# Substitutions in a minibinder against a Corynebacterium protein-tyrosine-phosphatase

Target, a Corynebacterium protein-tyrosine-phosphatase: MTVDLYQARIPFQRDGVRFDHTMITHIQAGLHLGGCRAAGLLPIPAHIDHIVRLTAADFYDTQSAPQLLSNTVLDVLDTTTQDLKALWPVAEHIATTIPESENVLIHCQMGINRSAALMTRVLMLRNDCTADEAIALLRDRRSPFVLFNEHFVEQLRAL

Starting minibinder: MDEEEIFEILEKLAKENPDYREFIEYAIEEFKLALKEAKSEEERKKILKKATSFLKETLRNQNFG

Modelled complex:
Amino acid sequence: MTVDLYQARIPFQRDGVRFDHTMITHIQAGLHLGGCRAAGLLPIPAHIDHIVRLTAADFYDTQSAPQLLSNTVLDVLDTTTQDLKALWPVAEHIATTIPESENVLIHCQMGINRSAALMTRVLMLRNDCTADEAIALLRDRRSPFVLFNEHFVEQLRAL
Amino acid sequence: MDEEEIFEILEKLAKENPDYREFIEYAIEEFKLALKEAKSEEERKKILKKATSFLKETLRNQNFG
């Protein structure tokens, strides 16, 4: 029997181990996945060329980032009913139009569900792999709790 | 929403949500440190705007993420 990932969905502190939601994880060439710091005072790192923000909240200082080539906001919720259909054209744009030499940061509050769902589709397209293979890569690189929102996993698997 | 109200609500959320308690408490500590280190009213206002945004985001989502 495989471990039930739904039962492991608690995204922070288990067995005394904390998850650092503020970390930006390098996934592969040009692709970065993150949450944001609670205070939201950090500038966007200087090497980031494109930011995709999956929250209406203002967690980064985008006004002081003149290096940005694009700044996309997709206000989606981390819920059991949120439809992710609006994300897929954005994933296609990232995967097929933005060169790997340009750095994309995809983020939400914790960098575990919403932003990971978008990143998963980008990986499926760039690597020509399944949702499960892309999710496994993200879980290896960032956290075993990546995509504990099963509603998001179901939508990714249907692609 | 003023500073006292933001932190009262966040502290209540931490108490009421044990699975997310450390996540919320970390955020509270980070905001309080930023406010203590702020050198102008403009900086304080920016920090409080960020704290309000964090609170609104946390209240809108089932999974805090």

All structures and effects on binding described here are computed predictions, not measurements.

## S53L + E57W

On the binder's third helix, Ser53 rests against target Ala57, while Glu57 hydrogen-bonds to target Thr55 and forms a salt bridge with target Arg114. The binder bearing S53L + E57W is predicted to underperform the starting design, which remains the baseline. The variant cannot be placed reliably on the target. Added bulk and the missing charge are plausible causes, but their effects cannot be separated.

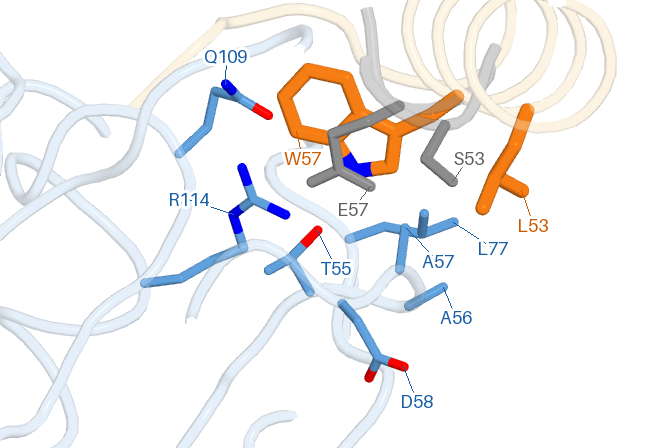
S53L + E57W near target Thr55, Ala57 and Arg114, with old side chains in gray, new ones in orange and target residues in blue. Only one of the repeated predictions is pictured each time, with dashes for its possible hydrogen bonds; the discussion ignores those that don't recur across predictions.

## Q62E

Gln62, in the binder's C-terminal loop, pairs backbones with target Asp78, touches Thr79 and hydrogen-bonds to Thr80. Grafting Q62E onto the baseline improves its predicted grip, and the substitution is carried forward. Glutamate keeps these contacts and fits more closely against Thr80, while binder Pro18 gains a backbone hydrogen bond to target Gln13. A carboxylate probably accepts hydrogen bonds from Thr80 better than an amide does.

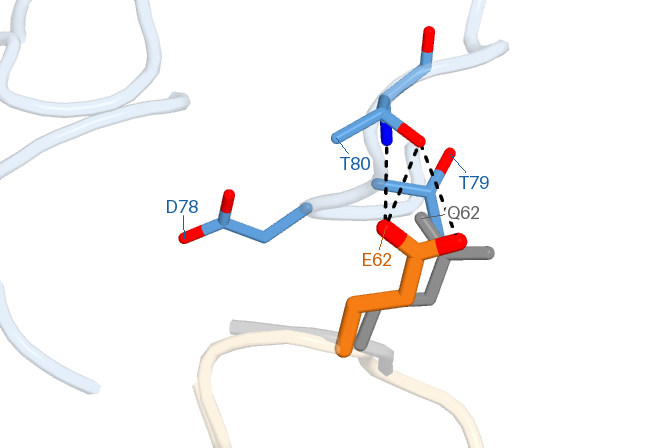
Q62E beside target Asp78, Thr79 and Thr80.

## T58S

Thr58, on the binder's third helix, hydrogen-bonds to target Gln109. After T58S, the binder is expected to lose affinity relative to the baseline. Serine makes no lasting contact, and binder Asp19 lets go of target Arg14 and Asp15. Without threonine's methyl group, the hydroxyl may be less well positioned in this setting.

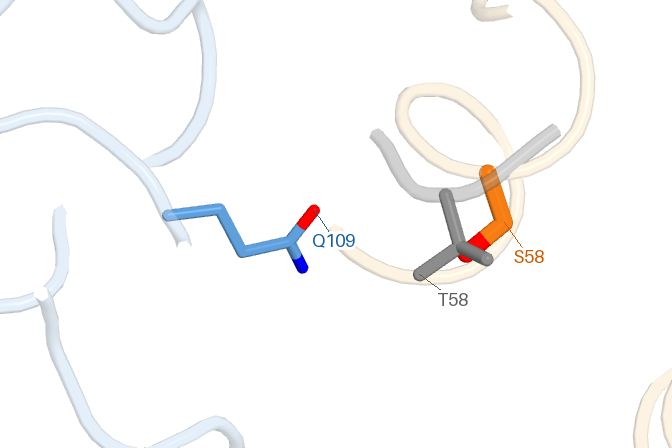
T58S beside target Gln109.

## P18W + A34G + E62Q

On the binder's second helix, Pro18 makes a backbone hydrogen bond to target Gln13 and Ala34 grazes target Ala39. Binder Glu62 holds the target's Asp78–Thr80 stretch. The computed consequence of these substitutions for complex formation is a large loss. Trp18 and Gln62 only brush the target, and Gly34 has no stable contact. Reversing Q62E probably contributes, though glycine may also destabilize the helix.

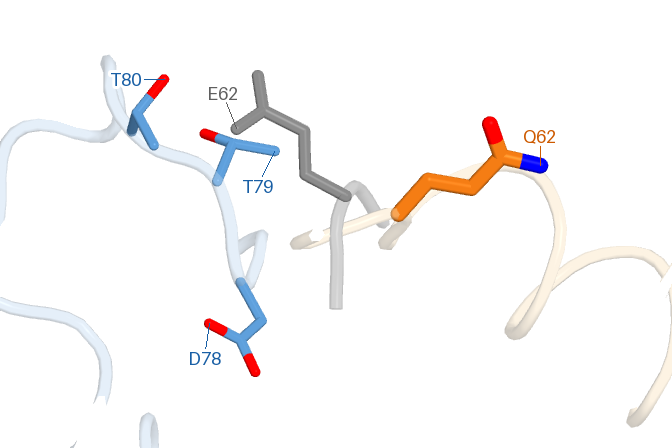
E62Q beside target Asp78, Thr79 and Thr80.

## Y20F + E57Q

Tyr20, on the binder's second helix, lightly touches target Arg14 and Phe148. Binder Glu57 contacts target Thr55, bonds to the Ala56 backbone and pairs with Arg114. In the Y20F + E57Q variant, the modelled hold is far weaker than the baseline's. Phe20 makes no persistent contact, and Gln57 merely skims target Thr55 and Gln109. A hydroxyl and a charge disappear together, so this comparison alone cannot apportion the loss.

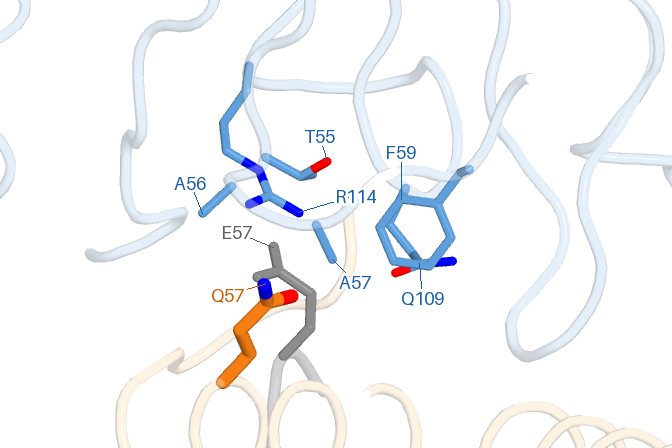
E57Q near target Thr55, Ala56, Gln109 and Arg114.

## D19L

Asp19, early in the binder's second helix, lies against target Arg14 and hydrogen-bonds to the backbone of target Asp15, close to that residue's negative charge. The binder bearing D19L is predicted to underperform the baseline. Leucine makes only glancing contacts, and binder Pro18 loses its bond to target Gln13. Any relief from charge repulsion seems to be outweighed by the loss of a polar fit.

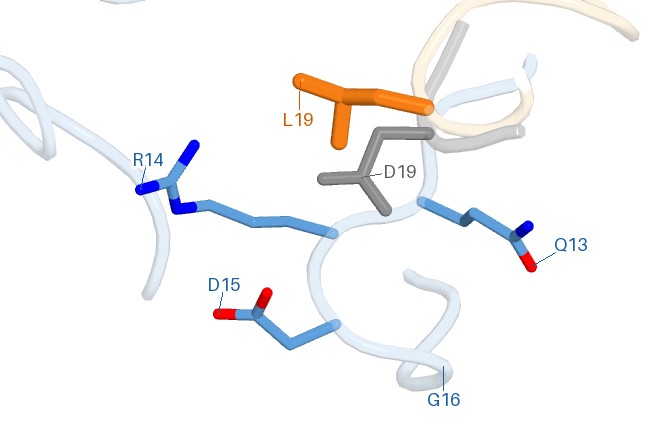
D19L beside target Gln13, Arg14 and Asp15.

## E57Q

Here only binder Glu57 changes, the partner of target Thr55, Ala56 and Arg114. Grafting E57Q onto the baseline loosens its predicted grip. Glutamine loses the salt bridge and the backbone hydrogen bond, leaving faint contacts. Because the side chains are nearly the same shape, charge is the likely difference. The loss is smaller than with Y20F + E57Q, suggesting that the hydroxyl of binder Tyr20 also matters.

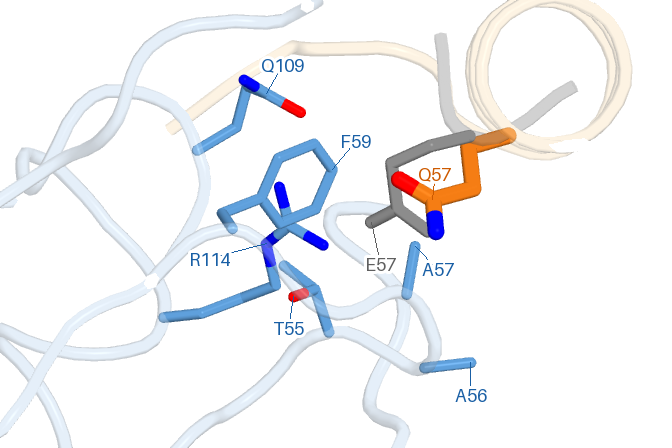
E57Q near target Thr55, Ala56, Ala57 and Arg114.

## F23Y + T58S

Phe23, on the binder's second helix, nestles against target Ile10, Gln109 and Met110, and binder Thr58 hydrogen-bonds to the same Gln109. After F23Y + T58S, the binder is expected to gain affinity, and both substitutions enter the baseline.

Tyr23 keeps the ring contacts and adds a hydrogen bond to the backbone of target Cys36, while Ser58 this time retains the bond to Gln109. Binder Asp19 also pairs backbones with target Gln13, and binder Tyr20 reaches target Met110. Since T58S alone was unfavorable, the gain probably comes from the tyrosine, which adds a polar anchor without sacrificing packing.

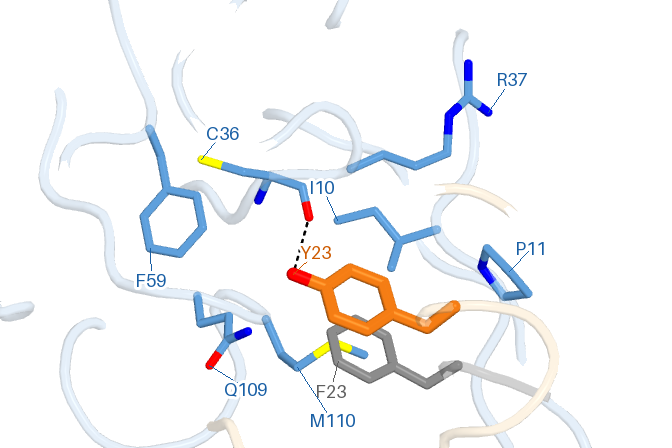
F23Y among target Ile10, Cys36, Gln109 and Met110.

## E30F + R60N

Glu30, on the binder's second helix, forms a salt bridge with target Arg37 and bonds to the Ala38 backbone. Arg60, on its third helix, pairs with target Asp75 and leans on Leu77. The predicted effect of E30F + R60N on complex formation is a large loss relative to the baseline. No dependable binding arrangement emerges, perhaps because both helices give up charged partners at once.

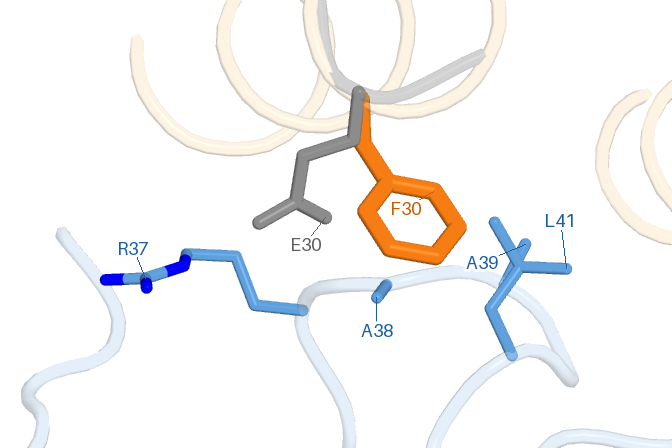
E30F near target Arg37, Ala38 and Leu41, with the variant laid onto the earlier design's pose.

## D19T + E62H

Binder Asp19 lies along the target's Gln13–Asp15 segment, and binder Glu62 along Asp78–Thr80. In the D19T + E62H variant, the computed hold is much weaker than the baseline's. Thr19 has no consistent partner, and His62 touches only target Thr79. The hydrogen bonds lost at both sites probably explain the decline, though the share of each is unknown.

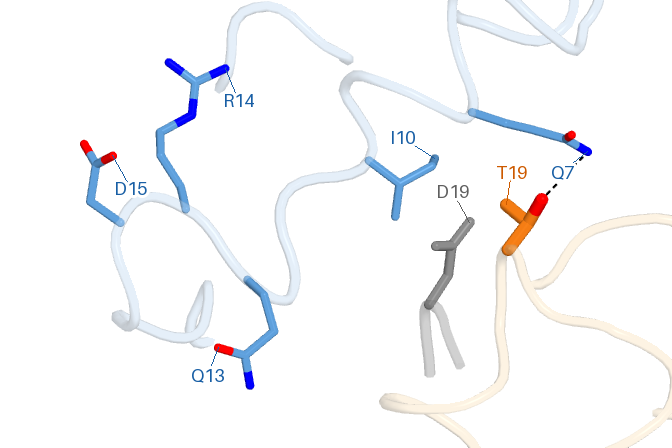
D19T near target Gln13, Arg14 and Asp15.

## D19E + S53Y + F54W

Binder Asp19 bonds to the backbones of target Gln13 and Asp15. On the binder's third helix, Ser53 meets target Ala57, and Phe54 sits against target Ala39 and Phe59. The binder bearing these substitutions is predicted to fall short of the baseline. Glu19 only grazes target Arg9, Tyr53 still meets Ala57, and Trp54 exchanges its partners for target Ala38. The larger side chains seem to displace contacts more than add them, but none can be singled out.

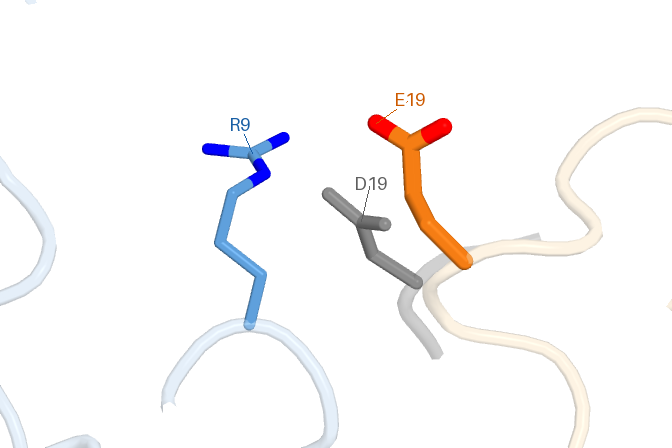
D19E near target Arg9, with the old binder laid onto the new pose.

## E57R + E62Q

Binder Glu57 contacts the target loop around Ala56 and pairs with Arg114, while binder Glu62 bonds to target Asp78 and Thr80. Grafting E57R + E62Q onto the baseline greatly loosens its predicted grip. The binder shifts position, Arg57 lies near the like charge of target Arg114, and Gln62 touches the target without those hydrogen bonds. Charge reversal is a plausible cause, although losing Glu62 may contribute too.

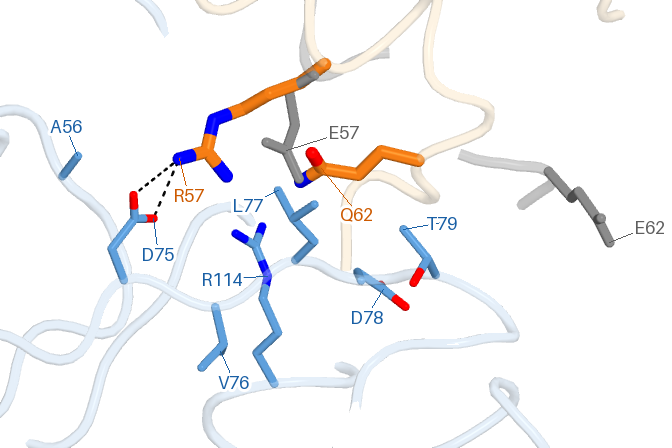
E57R + E62Q near target Ala56, Asp78, Thr79 and Arg114, with the old binder laid onto the new pose.

## N63R

Asn63, in the binder's C-terminal loop, hydrogen-bonds to target Asp78 and touches Phe148. After N63R, the binder is expected to have far lower affinity than the baseline. Arginine still contacts both residues and reaches target Asn149, but it loses the hydrogen bond and approaches the positive charge of target Arg14. Repulsion and a poorer polar fit probably outweigh the extra contact.

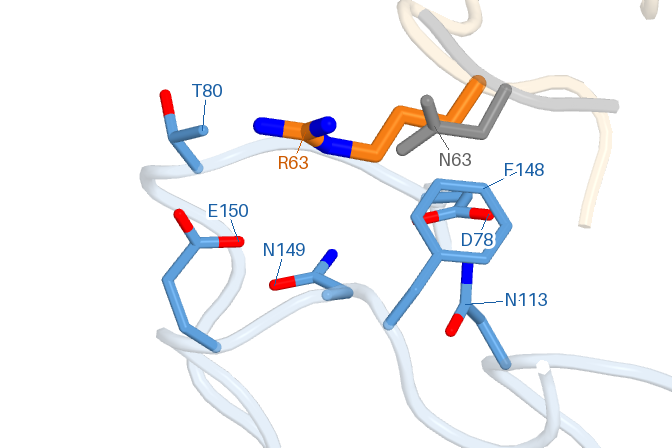
N63R among target Asp78, Phe148 and Asn149.

## E30Y

Binder Glu30 pairs with target Arg37 and bonds to the backbone of target Ala38. For complex formation, E30Y brings a predicted loss relative to the baseline. Tyrosine lies against target Ala38 and Leu41 but makes neither polar interaction. Its bulky ring apparently offers too little to compensate.

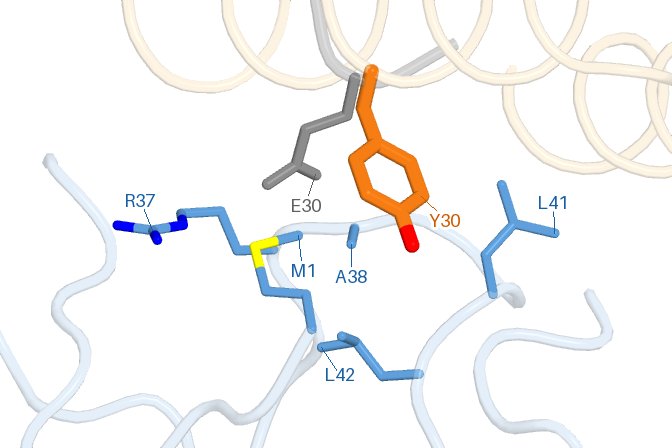
E30Y near target Arg37, Ala38 and Leu41.

## E62L

Binder Glu62 pairs backbones with target Asp78, touches Thr79 and hydrogen-bonds to Thr80. In the E62L variant, the modelled hold is far weaker than the baseline's. Only the backbone pairing survives at this position, and binder Tyr20, Glu22 and Phe54 also lose contacts. Leucine's side chain cannot accept hydrogen bonds, which supports the view that the carboxylate secures this loop at Thr80.

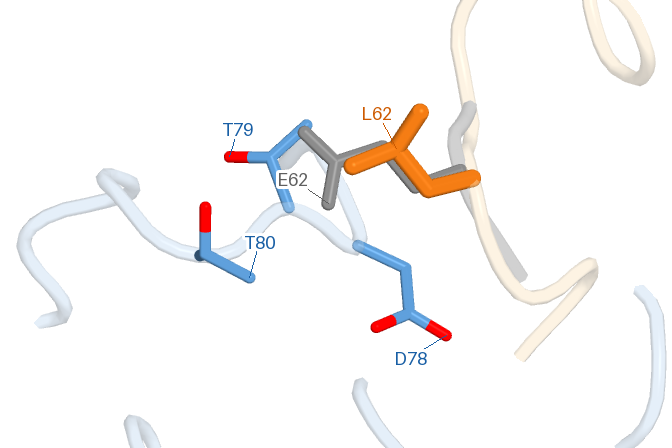
E62L beside target Asp78, Thr79 and Thr80.

## R60N

Binder Arg60 forms a salt bridge with target Asp75 and lies against Leu77. The binder bearing R60N is predicted to perform far below the baseline. Asparagine just brushes target Leu77 and Thr79, and binder Asp19 loses hold of target Gln13. The new side chain probably lacks both the reach and the charge to engage Asp75. This substitution alone could account for the large loss with E30F + R60N.

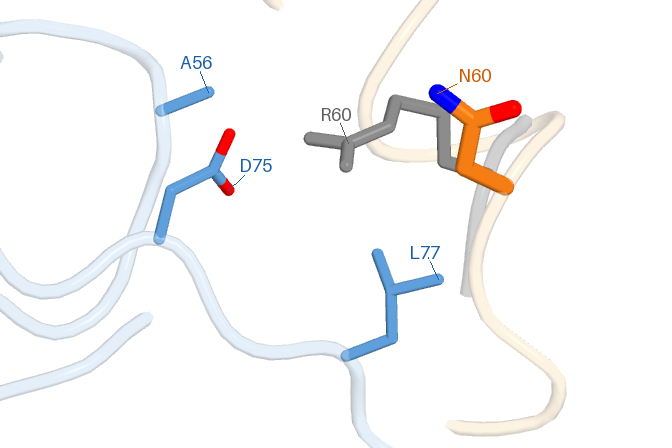
R60N near target Asp75 and Leu77.

## I9E + A27Q + E30S

Ile9, on the binder's first helix, has no regular contact with the target. On its second helix, Ala27 grazes target Arg37, while Glu30 pairs with that arginine and bonds to the Ala38 backbone. Grafting I9E + A27Q + E30S onto the baseline improves its predicted grip, and all three are carried forward.

Gln27 hydrogen-bonds to the backbones of target Arg37, Ala38 and Ala39. Ser30 only skims the target, and Glu9 stays out of the interface. An amide suits exposed backbone because it both donates and accepts hydrogen bonds, and the small serine may leave it room. No substitution here is isolated, but the Glu30 salt bridge appears dispensable in this combination.

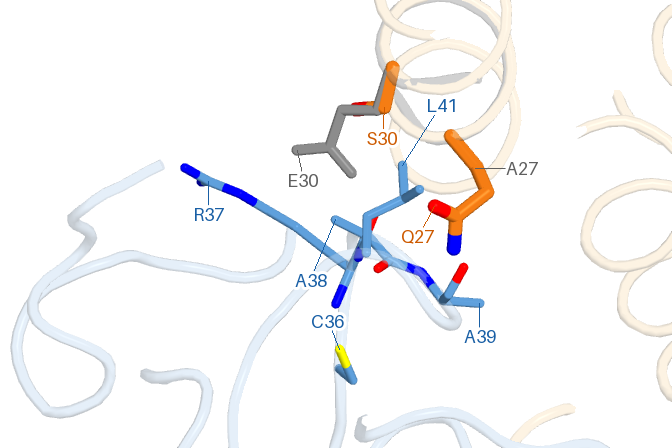
A27Q + E30S along target Arg37, Ala38, Ala39 and Leu41.

## P18E + D19N + F64I

Binder Pro18 lightly touches target Gln13, with which binder Asp19 pairs backbones. Phe64, in the binder's C-terminal loop, rests on target Gln109 and Met110 and makes backbone hydrogen bonds to Met110 and Arg114. After P18E + D19N + F64I, the binder is expected to lose affinity, so the baseline stands.

Glu18 remains marginal, Asn19 moves to target Arg14 and Asp15, and Ile64 only brushes Met110. Binder Gly65 gains a bond to target Met110 but loses those to Asp78, Asn113 and Arg114. A poorly seated tail is a plausible explanation, though the changes at 18 and 19 may share responsibility.

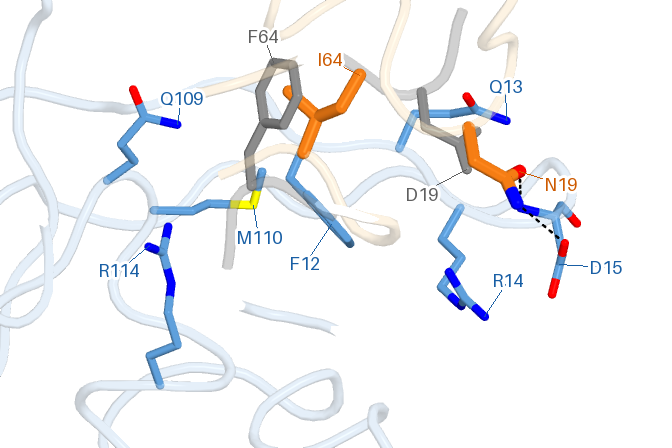
D19N + F64I near target Gln13, Arg14, Asp15, Gln109 and Met110.

## The final design

The best design carries I9E + F23Y + A27Q + E30S + T58S + Q62E. It is predicted to bind far better than the starting design, through a confidently modelled interface.

Final sequence: MDEEEIFEELEKLAKENPDYREYIEYQIESFKLALKEAKSEEERKKILKKATSFLKESLRNENFG

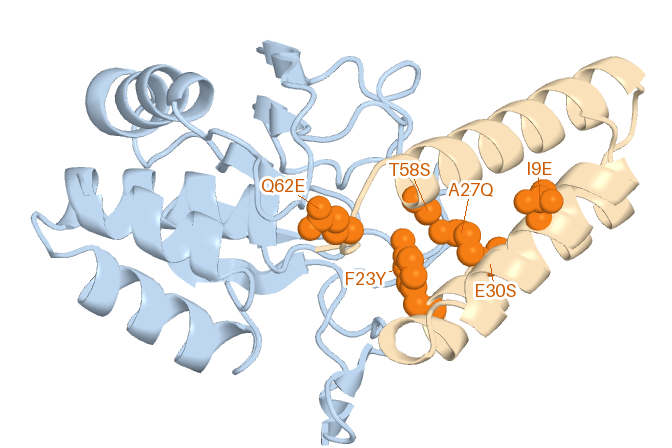
The final complex, with the target in pale blue, the binder in pale orange and side chains that differ from the start as orange spheres.

## What this target wants

The predictions favor a well-matched set of polar side chains on the binder's third helix and tail: glutamate at 57 for target Arg114, arginine at 60 for target Asp75, glutamate at 62 for target Thr80, and a small, neutral asparagine at 63 beside target Asp78. Binder Ser58 bonds to target Gln109, but serine was favored only alongside Tyr23. Binder Phe64 and Gly65 tie the tail to the target backbone around Met110 and Arg114, although neither was tested alone.

On the second helix, the predictions favor aspartate at 19 near target Gln13, tyrosine at 20, and tyrosine at 23, which combines packing against target Ile10, Gln109 and Met110 with a bond to Cys36. Glutamine at 27, accompanied by Ser30 and Glu9, suits the backbone of the target's Arg37–Ala39 loop.

They disfavor removing the charges at binder positions 57, 60 and 62, placing arginine at 63, and trading polar contacts for hydrophobic bulk at 19, 30 or 62. Overall, the predictions favor side chains that supply hydrogen bonds to the target's loops, often to their backbone, while preserving the packing already in place.